Biochemist: The target is a DUF2470 domain-containing protein from a Gammaproteobacteria bacterium: MKKLSEDDKDGIIEHMNSDHPDAVLLYLRHYAKLPLSESGVIVDVEENEIKVKATIRNKNSGELKNAMVVIPLIRRVETIKEAEHVMVEMFLAAKKALEV

The starting antibody Fv, with its heavy chain (HC) and light chain (LC) each numbered sequentially, is: VH: QVQLVQSGAEVKKPGASVKVSCKASGYISTYKYLSWVRQAPGQGIEWMGWINLNSGDTNYAQKVQGRVTMTTDRSTSTAYMDLRSLRSDDTAVYYCARQLRIYDESTGKLIYDMVWGQGTTVTVSS VL: DVVMTQSPLSLPVTLGQPASISCRSSQSLLGSYGINLLNWFQQRPGQSPRRLIYKASSRASGVPDRFSGSGSGTDFTLKISRVEAEDVGFYYCMQSLEGPWTFGGGTKVEIK

Computed backbone of the complex, before any changes:
């Protein structure tokens, strides 16, 4: 089974966290069903999922807490181009669903 | 901080085997691979292979393929490199090394680092 | 395998003067997003290697700013702007674009 190299994963992670933190936030709010998420940092990428360190506000106390969140990709990816296409598709779908 | 502590020096005869350990301490990195390299006296650094610490999957350098086995014991956070059918040109310092991808909560950013074990001297002499 | 060629093999330097080490790869190390997957390591006598530079030009944590990396594709340079006595040792480039990782032959830096 073809797999992303660790250097491919580092490139994807750095690109998304630096240039697309808004997309990461929408992934948390839409796909992870965490509407009180305030920010997120992708810490790992696999062919079928990403892992995000999320900062989430507790609706009762108002306190911010960090949590590790696994977000499944909508389909398996084996190349950087495939990963980029899937992440853009997920962003646009989340943006539409959340009406932002 | 992550530290890699290796087992002690070994003296072996040709044809024997050696098993070097590499124990990690500190918190878990999201980067899953650990590499083994060696450095013969007065020579450069040669990559021997790597192991995925989660799956146990391995990739070995062609020069040692068939003679090396890399394993991991997740319960003790220890990786092992077993080199068989030793020859005099296997005399080297053996290192484990690990790239780290660590979330820094104080900055909210990822830190990329690399940690080396202290080295294990293996001497193969008749 | 990607072949890494380092020059010079020996570099005697005068304290306080600059030093420059070259590394050439047999294929481009330019990965995704325009990132060069080239590392520089320092190995002081009797010690484990430590990483000085990653991604061709990024200094690792705790590395003094007198060390800098440059280059792209197949040609890379490590510079020490003002050599200090503690900089004596071996320096290696390493490509991390693909397995197996391969290293340059090393450059011995010593004070003349």
């Amino acid at each position: 089974m073809k797999k992303l190299s660790e250097d491919d994963k580092d490139g994807i992670i750095e690109h998304m966290n630096s240039d697309h933190p808004d997309a990461v936030l929408l992934y948390l709010r839409h796909y992870a069903k965490l509407p009180l998420s305030e920010s997120g940092v992708i810490v790992d990428v696999e062919e079928n999922e990403i892992k995000v360190k999320a900062t989430i506000r507790n609706k009762n106390s108002g306190e911010l807490k960090n949590a590790m969140v696994v977000i499944p990709l909508i389909r398996r990816v084996e190349t950087i181009k495939e990963a980029e296409h899937v992440m853009v598709e997920m962003f646009l779908a989340a943006k539409k669903a959340l009406e932002v | 901080q992550v530290q890699l502590v290796q087992s002690g020096a070994e003296v072996k005869k040709p044809g024997a085997s050696v098993k070097v350990s590499c124990k990690a301490s500190g918190y878990i990195s999201t980067y899953k691979y650990l590499s083994w390299v060696r450095q013969a006296p007065g020579q450069g650094i040669e990559w021997m292979g790597w192991i995925n610490l989660n799956s146990g999957d391995t990739n070995y350098a062609q020069k040692v393929q068939g003679r090396v086995t890399m394993t991991t014991d997740r319960s003790t956070s220890t990786a092992y490199m077993d080199l068989r059918s030793l020859r005099s040109d296997d005399t080297a310092v053996y290192y484990c090394a690990r790239q780290l991808r660590i979330y820094d909560e104080s900055t909210g950013k990822l830190i990329y680092d690399m940690v080396w074990g202290q080295g294990t001297t293996v001497t193969v002499s008749s | 395998d990607v072949v890494m060629t380092q020059s010079p093999l020996s570099l005697p330097v005068t304290l306080g003067q600059p030093a420059s080490i070259s590394c050439r790869s047999s294929q481009s190390l330019l990965g995704s997003y325009g990132i060069n997957l080239l590392n520089w390591f320092q190995q002081r006598p009797g010690q484990s290697p430590r990483r000085l530079i990653y991604k061709a030009s990024s200094r690792a944590s705790g590395v003094p700013d007198r060390f800098s990396g440059s280059g792209s594709g197949t040609d890379f340079t490590l510079k020490i702007s003002r050599v200090e006595a503690e900089d004596v040792g071996f320096y290696y480039c390493m490509q991390s674009l693909e397995g197996p990782w391969t290293f340059g032959g090393g450059t011995k830096v010593e004070i003349k």

Structural biologist: Every structure and outcome here comes from a model's prediction of the interface, with nothing measured in a lab.

Biochemist: What do HC Y33T and S106T do?

Structural biologist: HC Y33 rests against target E6, while HC S106 has no lasting contact. The design scores above the start and becomes the running best. HC T33 only grazes E6, HC T106 stays free, and HC K32 gains a backbone hydrogen bond to E6. Removing the ring may let the loop settle closer.

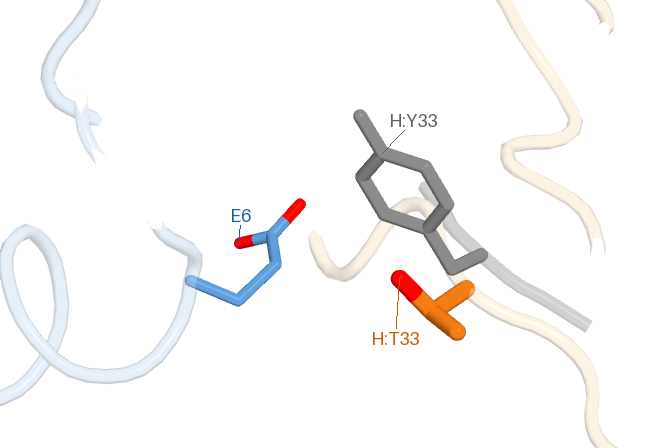
HC Y33T beside target E6, with the old side chain gray, the new one orange and target residues blue. Here and below, any dashes link polar atoms that lie close in one sampled model; the description keeps to bonds found in a majority of the models.

Biochemist: And HC Y103D with Y112H?

Structural biologist: HC Y103 lies across target V41, V43 and K53, and HC Y112 touches and hydrogen-bonds to target E14. Predicted affinity falls sharply, so both are discarded. The model cannot place this antibody reliably, but trading a ring for a charge beside two valines is a plausible cause.

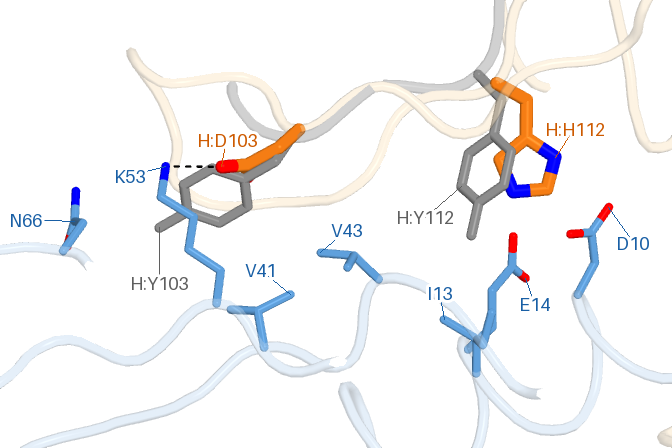
HC Y103D and Y112H with target E14, V41, V43 and K53.

Biochemist: What about HC D57I and L110G with LC L37S?

Structural biologist: HC L110 covers target V41 and V43, while HC D57 and LC L37 just brush target K3 and D7, respectively. The design scores far below the running best, which stands. No dependable pose emerges, though glycine would presumably leave the valines uncovered.

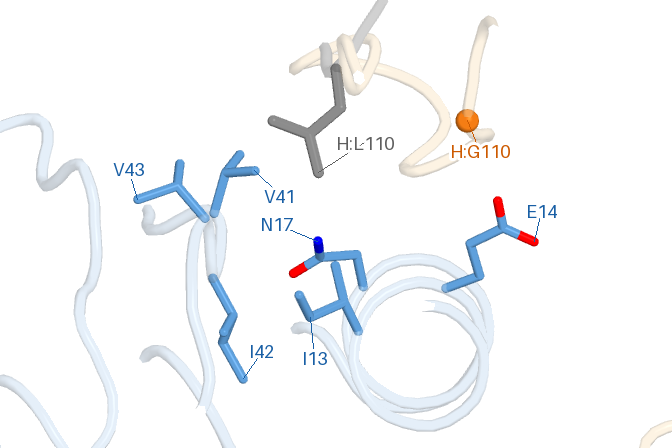
HC L110G, overlaid on the earlier design's pose, near target I13, V41 and V43.

Biochemist: What happens with LC G31K alone?

Structural biologist: LC G31 makes no regular contact with the target. With lysine there, the antibody is predicted to bind more tightly, and the substitution is kept. LC K31 forms a salt bridge with target D8, so the gain probably comes from reaching an available negative charge on the helix.

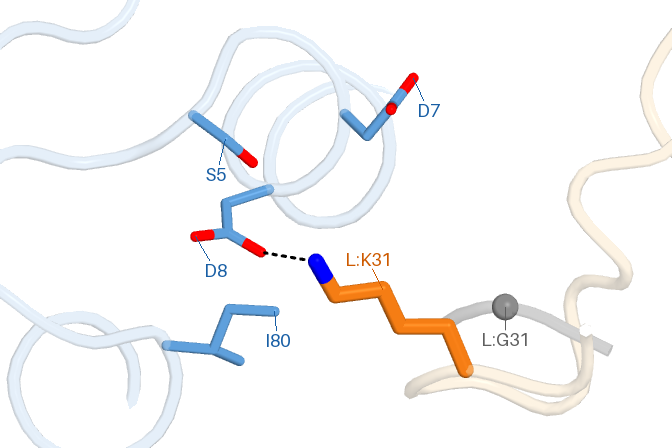
LC G31K near target D7, D8 and I80.

Biochemist: How about HC K32N and E105D with LC Y33K?

Structural biologist: HC K32 forms salt bridges with target D44 and E46, and HC E105 pairs with target K53 and hydrogen-bonds to N66. LC Y33 nestles against target G11, H15, I80 and E84, hydrogen-bonding to the last. Predicted affinity falls steeply, and nothing is kept. Those salt bridges vanish, and LC K33 touches only H15. Lost charge pairing and lost ring packing could both contribute.

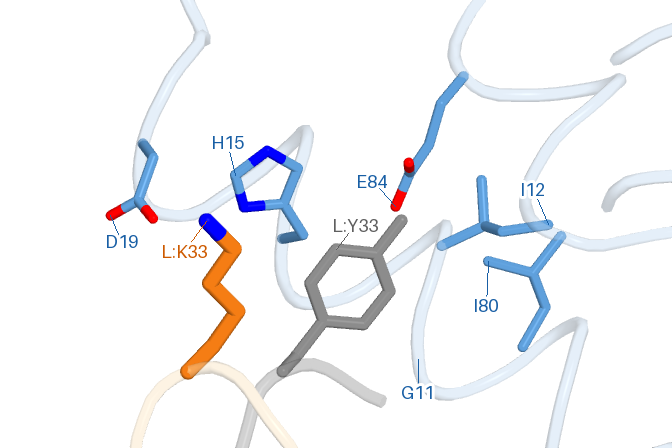
LC Y33K among target G11, H15, I80 and E84.

Biochemist: What comes of HC L110V and Y112F with LC E98Q?

Structural biologist: HC L110 touches target V43, HC Y112 touches target E14, and LC E98 has no stable partner. This design scores above the running best and replaces it. HC V110 adds target I13, HC F112 spans target D10, I13 and E14, and LC Q98 remains unengaged. HC R101 also gains a hydrogen bond to the backbone of target E6. Better hydrophobic cover for I13 may be the benefit.

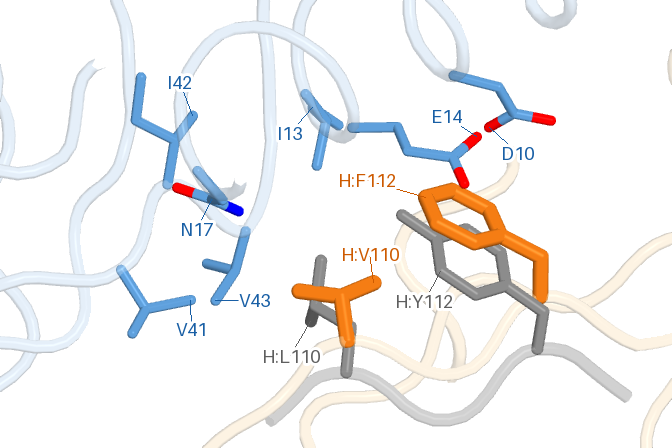
HC L110V and Y112F with target D10, I13, E14 and V43.

Biochemist: And HC K32H and T33Y with LC S96K?

Structural biologist: HC K32 pairs with target D44 and E46, despite sitting near target K9. HC T33 skims target E6, and LC S96 hydrogen-bonds to target D7. The design is predicted to bind more weakly and is set aside. HC Y33 leans on E6 and LC K96 pairs with D7, but HC H32 loses contact, and a salt bridge from HC D57 to target K3 disappears. Histidine, shorter and mostly neutral, probably cannot stand in for lysine.

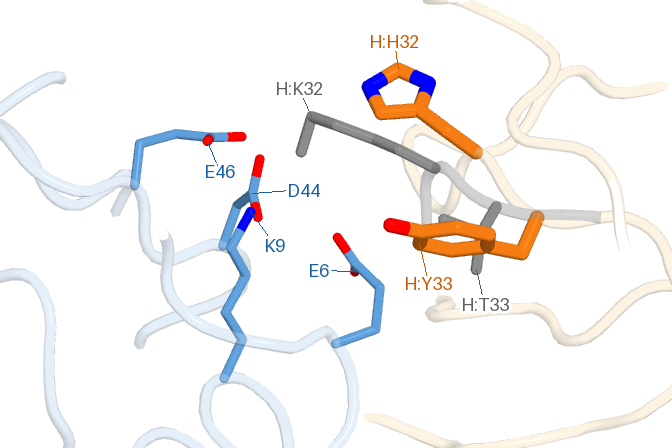
HC K32H and T33Y near target E6, K9, D44 and E46.

Biochemist: What about HC Y31F, D57E and D113G with LC P100T?

Structural biologist: HC Y31 sits against target E6 and HC D57 pairs with target K3, while the other two have no persistent contacts. Predicted affinity rises, and all four carry forward. HC F31 adds target D10, HC E57 keeps the salt bridge, and HC G113 and LC T100 remain unengaged. These small contact changes do not clearly explain the gain.

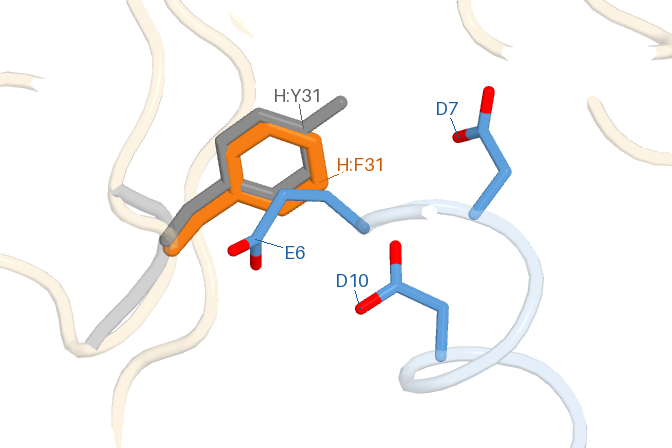
HC Y31F beside target E6, D7 and D10.

Biochemist: How do HC Q99H, R101H and Y103E fare with LC G99L?

Structural biologist: HC R101 forms salt bridges with target E6, D10 and D44 and lies against I13. HC Q99 hydrogen-bonds to target D7, HC Y103 covers target V41, V43 and K53, and LC G99 grazes target S5. The design scores far below the running best and is dropped. Its placement is uncertain, but removing arginine and adding glutamate likely suits this acidic surface poorly.

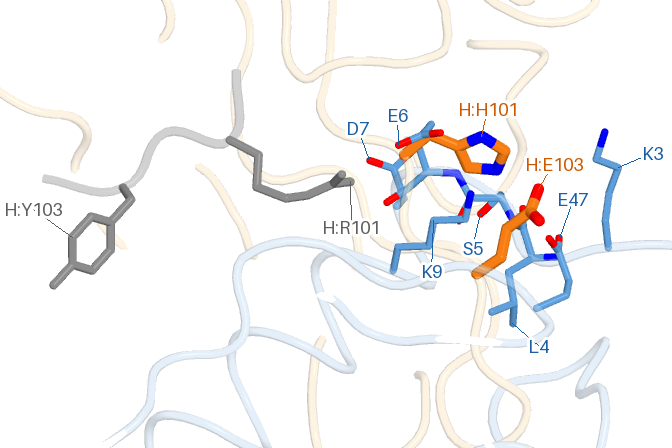
HC R101H and Y103E, overlaid on the earlier design's pose, with target E6, D7 and K9.

Biochemist: And HC F31I, E105Q and V110F?

Structural biologist: HC F31 touches target E6 and D10, HC E105 pairs with target K53, and HC V110 meets target V43. Predicted affinity falls, so the running best stays. HC I31 loses D10, HC Q105 hydrogen-bonds to K53, and HC F110 spreads over target I13, V41 and V43. The wider packing may not repay the lost salt bridge.

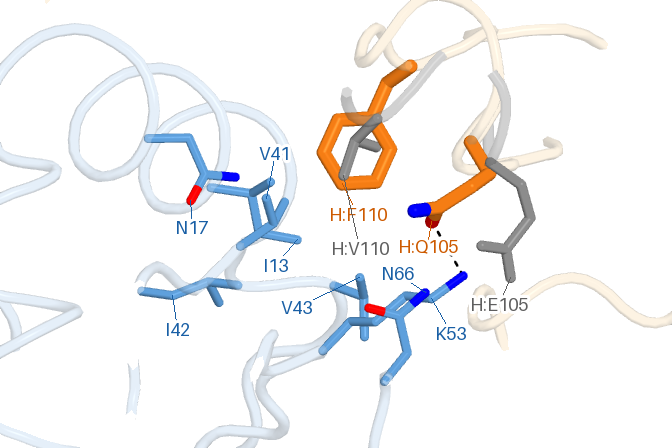
HC V110F and E105Q with target I13, V41, V43 and K53.

Biochemist: What do LC S32V, Y33L and G99T do?

Structural biologist: LC S32 touches target I80, LC Y33 fits against target G11, I12, H15, I80 and E84, and LC G99 skims target S5. The antibody is predicted to bind much more weakly, and none is retained. LC V32 keeps I80 and LC T99 presses on S5, but LC L33 reaches only H15 and E84. HC T30 and K32 also lose hydrogen bonds. Leucine may fill the ring's space poorly, letting the interface shift.

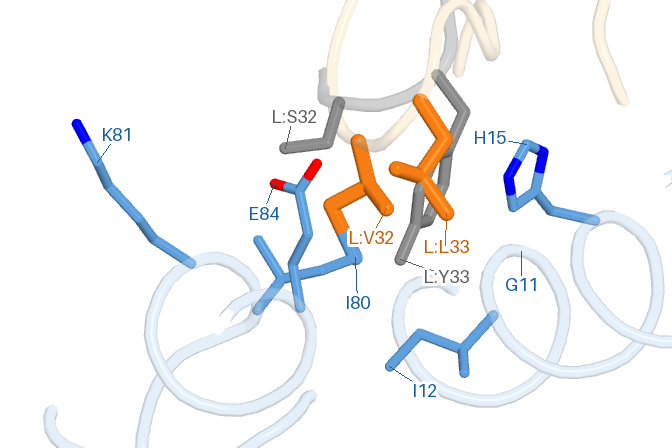
LC Y33L and S32V near target G11, H15, I80 and E84.

Biochemist: What about HC T33V and E57D with LC Y33K?

Structural biologist: HC T33 contacts target E6, HC E57 pairs with target K3, and LC Y33 occupies that same helical patch. This design scores below the running best and is discarded. Both HC replacements keep their partners. LC K33 makes a salt bridge with target E84 but gives up the rest of the patch, suggesting that a charge pair cannot replace the ring's broad packing.

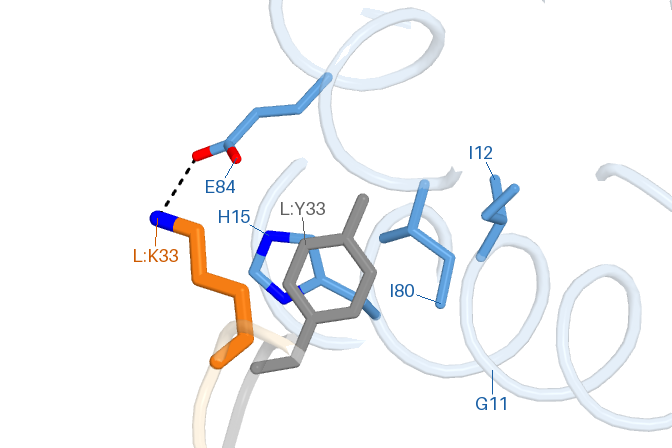
LC Y33K with target G11, I12, H15, I80 and E84.

Biochemist: And HC F31H by itself?

Structural biologist: HC F31 rests on target E6 and D10. Predicted affinity is essentially unchanged, so phenylalanine stays. HC H31 touches only E6, while LC K31 picks up target I80. This position's contact with D10 seems dispensable.

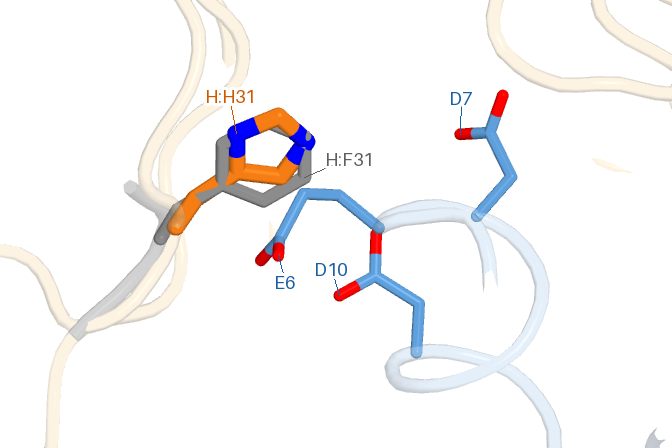
HC F31H beside target E6, D7 and D10.

Biochemist: What happens with HC K32G and R101K plus LC G99V?

Structural biologist: HC K32 pairs with target D44 and E46, HC R101 with target E6, D10 and D44, and LC G99 brushes target S5. The design is predicted to bind more weakly and is not kept. HC G32 makes just a backbone hydrogen bond to E46, and HC K101 retains salt bridges only to E6 and D10. LC V99 meets target K3 and S5, and the contacts of HC T30 and F31 change. Leaving D44 and E46 without these positive partners is a likely cost.

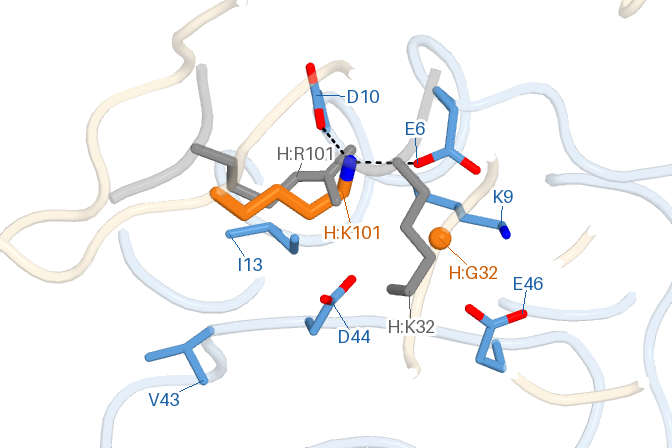
HC R101K and K32G among target E6, D10, D44 and E46.

Biochemist: How about HC R101F and G108L with LC Y33W?

Structural biologist: HC R101 sits in the target's acidic cluster, HC G108 scarcely reaches target V41, and LC Y33 covers the patch around target H15 and I80. Predicted affinity falls a long way, leaving the running best in place. There is no trustworthy pose to inspect, but phenylalanine cannot form arginine's salt bridges, and tryptophan may be too bulky.

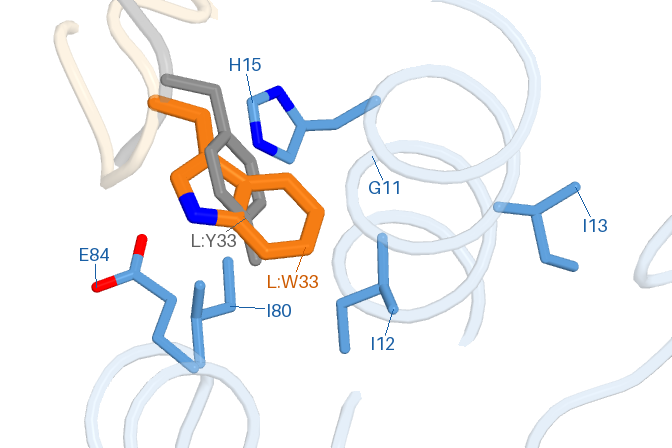
LC Y33W, overlaid on the earlier design's pose, near target G11, H15, I80 and E84.

Biochemist: And HC F31V, G108D and F112L?

Structural biologist: HC F31 contacts target E6 and D10, HC G108 grazes target V41, and HC F112 spans target D10, I13 and E14. The design scores above the running best, and all three are kept. HC V31 retains E6 and HC L112 retains D10. HC D108 takes over the salt bridge to target K53 from HC E105. HC Y103 gains a hydrogen bond to K53, and HC T33 a backbone one to E6. These polar contacts may outweigh the reduced packing, though no substitution can be credited alone.

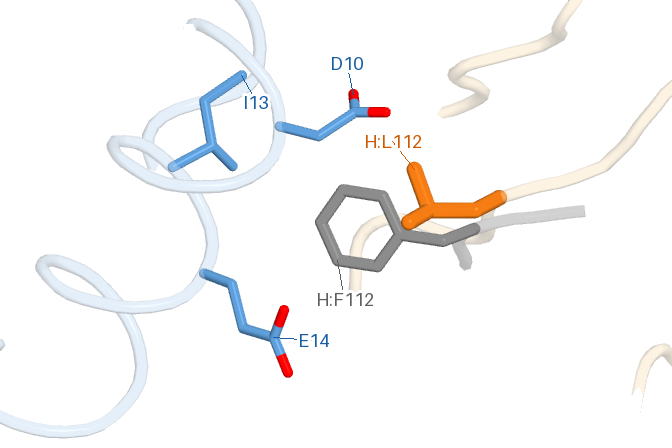
HC F112L beside target D10, I13 and E14.

Biochemist: Which design is best overall?

Structural biologist: That one, which scores far above the start and has a confidently predicted interface. It carries HC Y31V, Y33T, D57E, S106T, G108D, L110V, Y112L and D113G, with LC G31K, E98Q and P100T: VH: QVQLVQSGAEVKKPGASVKVSCKASGYISTVKTLSWVRQAPGQGIEWMGWINLNSGETNYAQKVQGRVTMTTDRSTSTAYMDLRSLRSDDTAVYYCARQLRIYDETTDKVILGMVWGQGTTVTVSS VL: DVVMTQSPLSLPVTLGQPASISCRSSQSLLKSYGINLLNWFQQRPGQSPRRLIYKASSRASGVPDRFSGSGSGTDFTLKISRVEAEDVGFYYCMQSLQGTWTFGGGTKVEIK

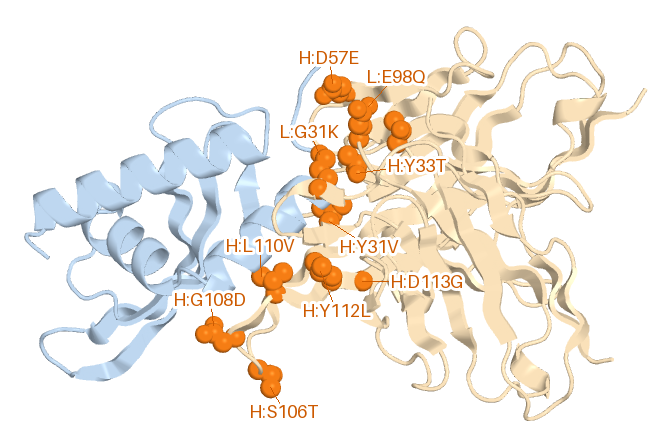
The whole final complex, with the target pale blue, the binder pale orange and side chains that differ from the start as orange spheres.

Biochemist: So what does this target want from a binder?

Structural biologist: The predictions favor positive side chains facing its acids: arginine at HC 101 for target E6, D10 and D44, lysine at HC 32 for target D44 and E46, and lysine at LC 31 for target D8. That last one is the only gain isolated by a single substitution. Acidic residues at HC 57 and 108 complement target K3 and K53.

They also favor tyrosines at HC 103, over target V41 and V43, and at LC 33, against target G11, H15 and I80. Moderate hydrophobic side chains suit HC 110 and 112, threonine suits HC 33, and HC 31 appears tolerant.

The things to avoid, inferred from combined substitutions, are replacing either tyrosine, giving up HC R101 or K32, stripping HC 110 to glycine, and leaving target K53 without an acidic partner.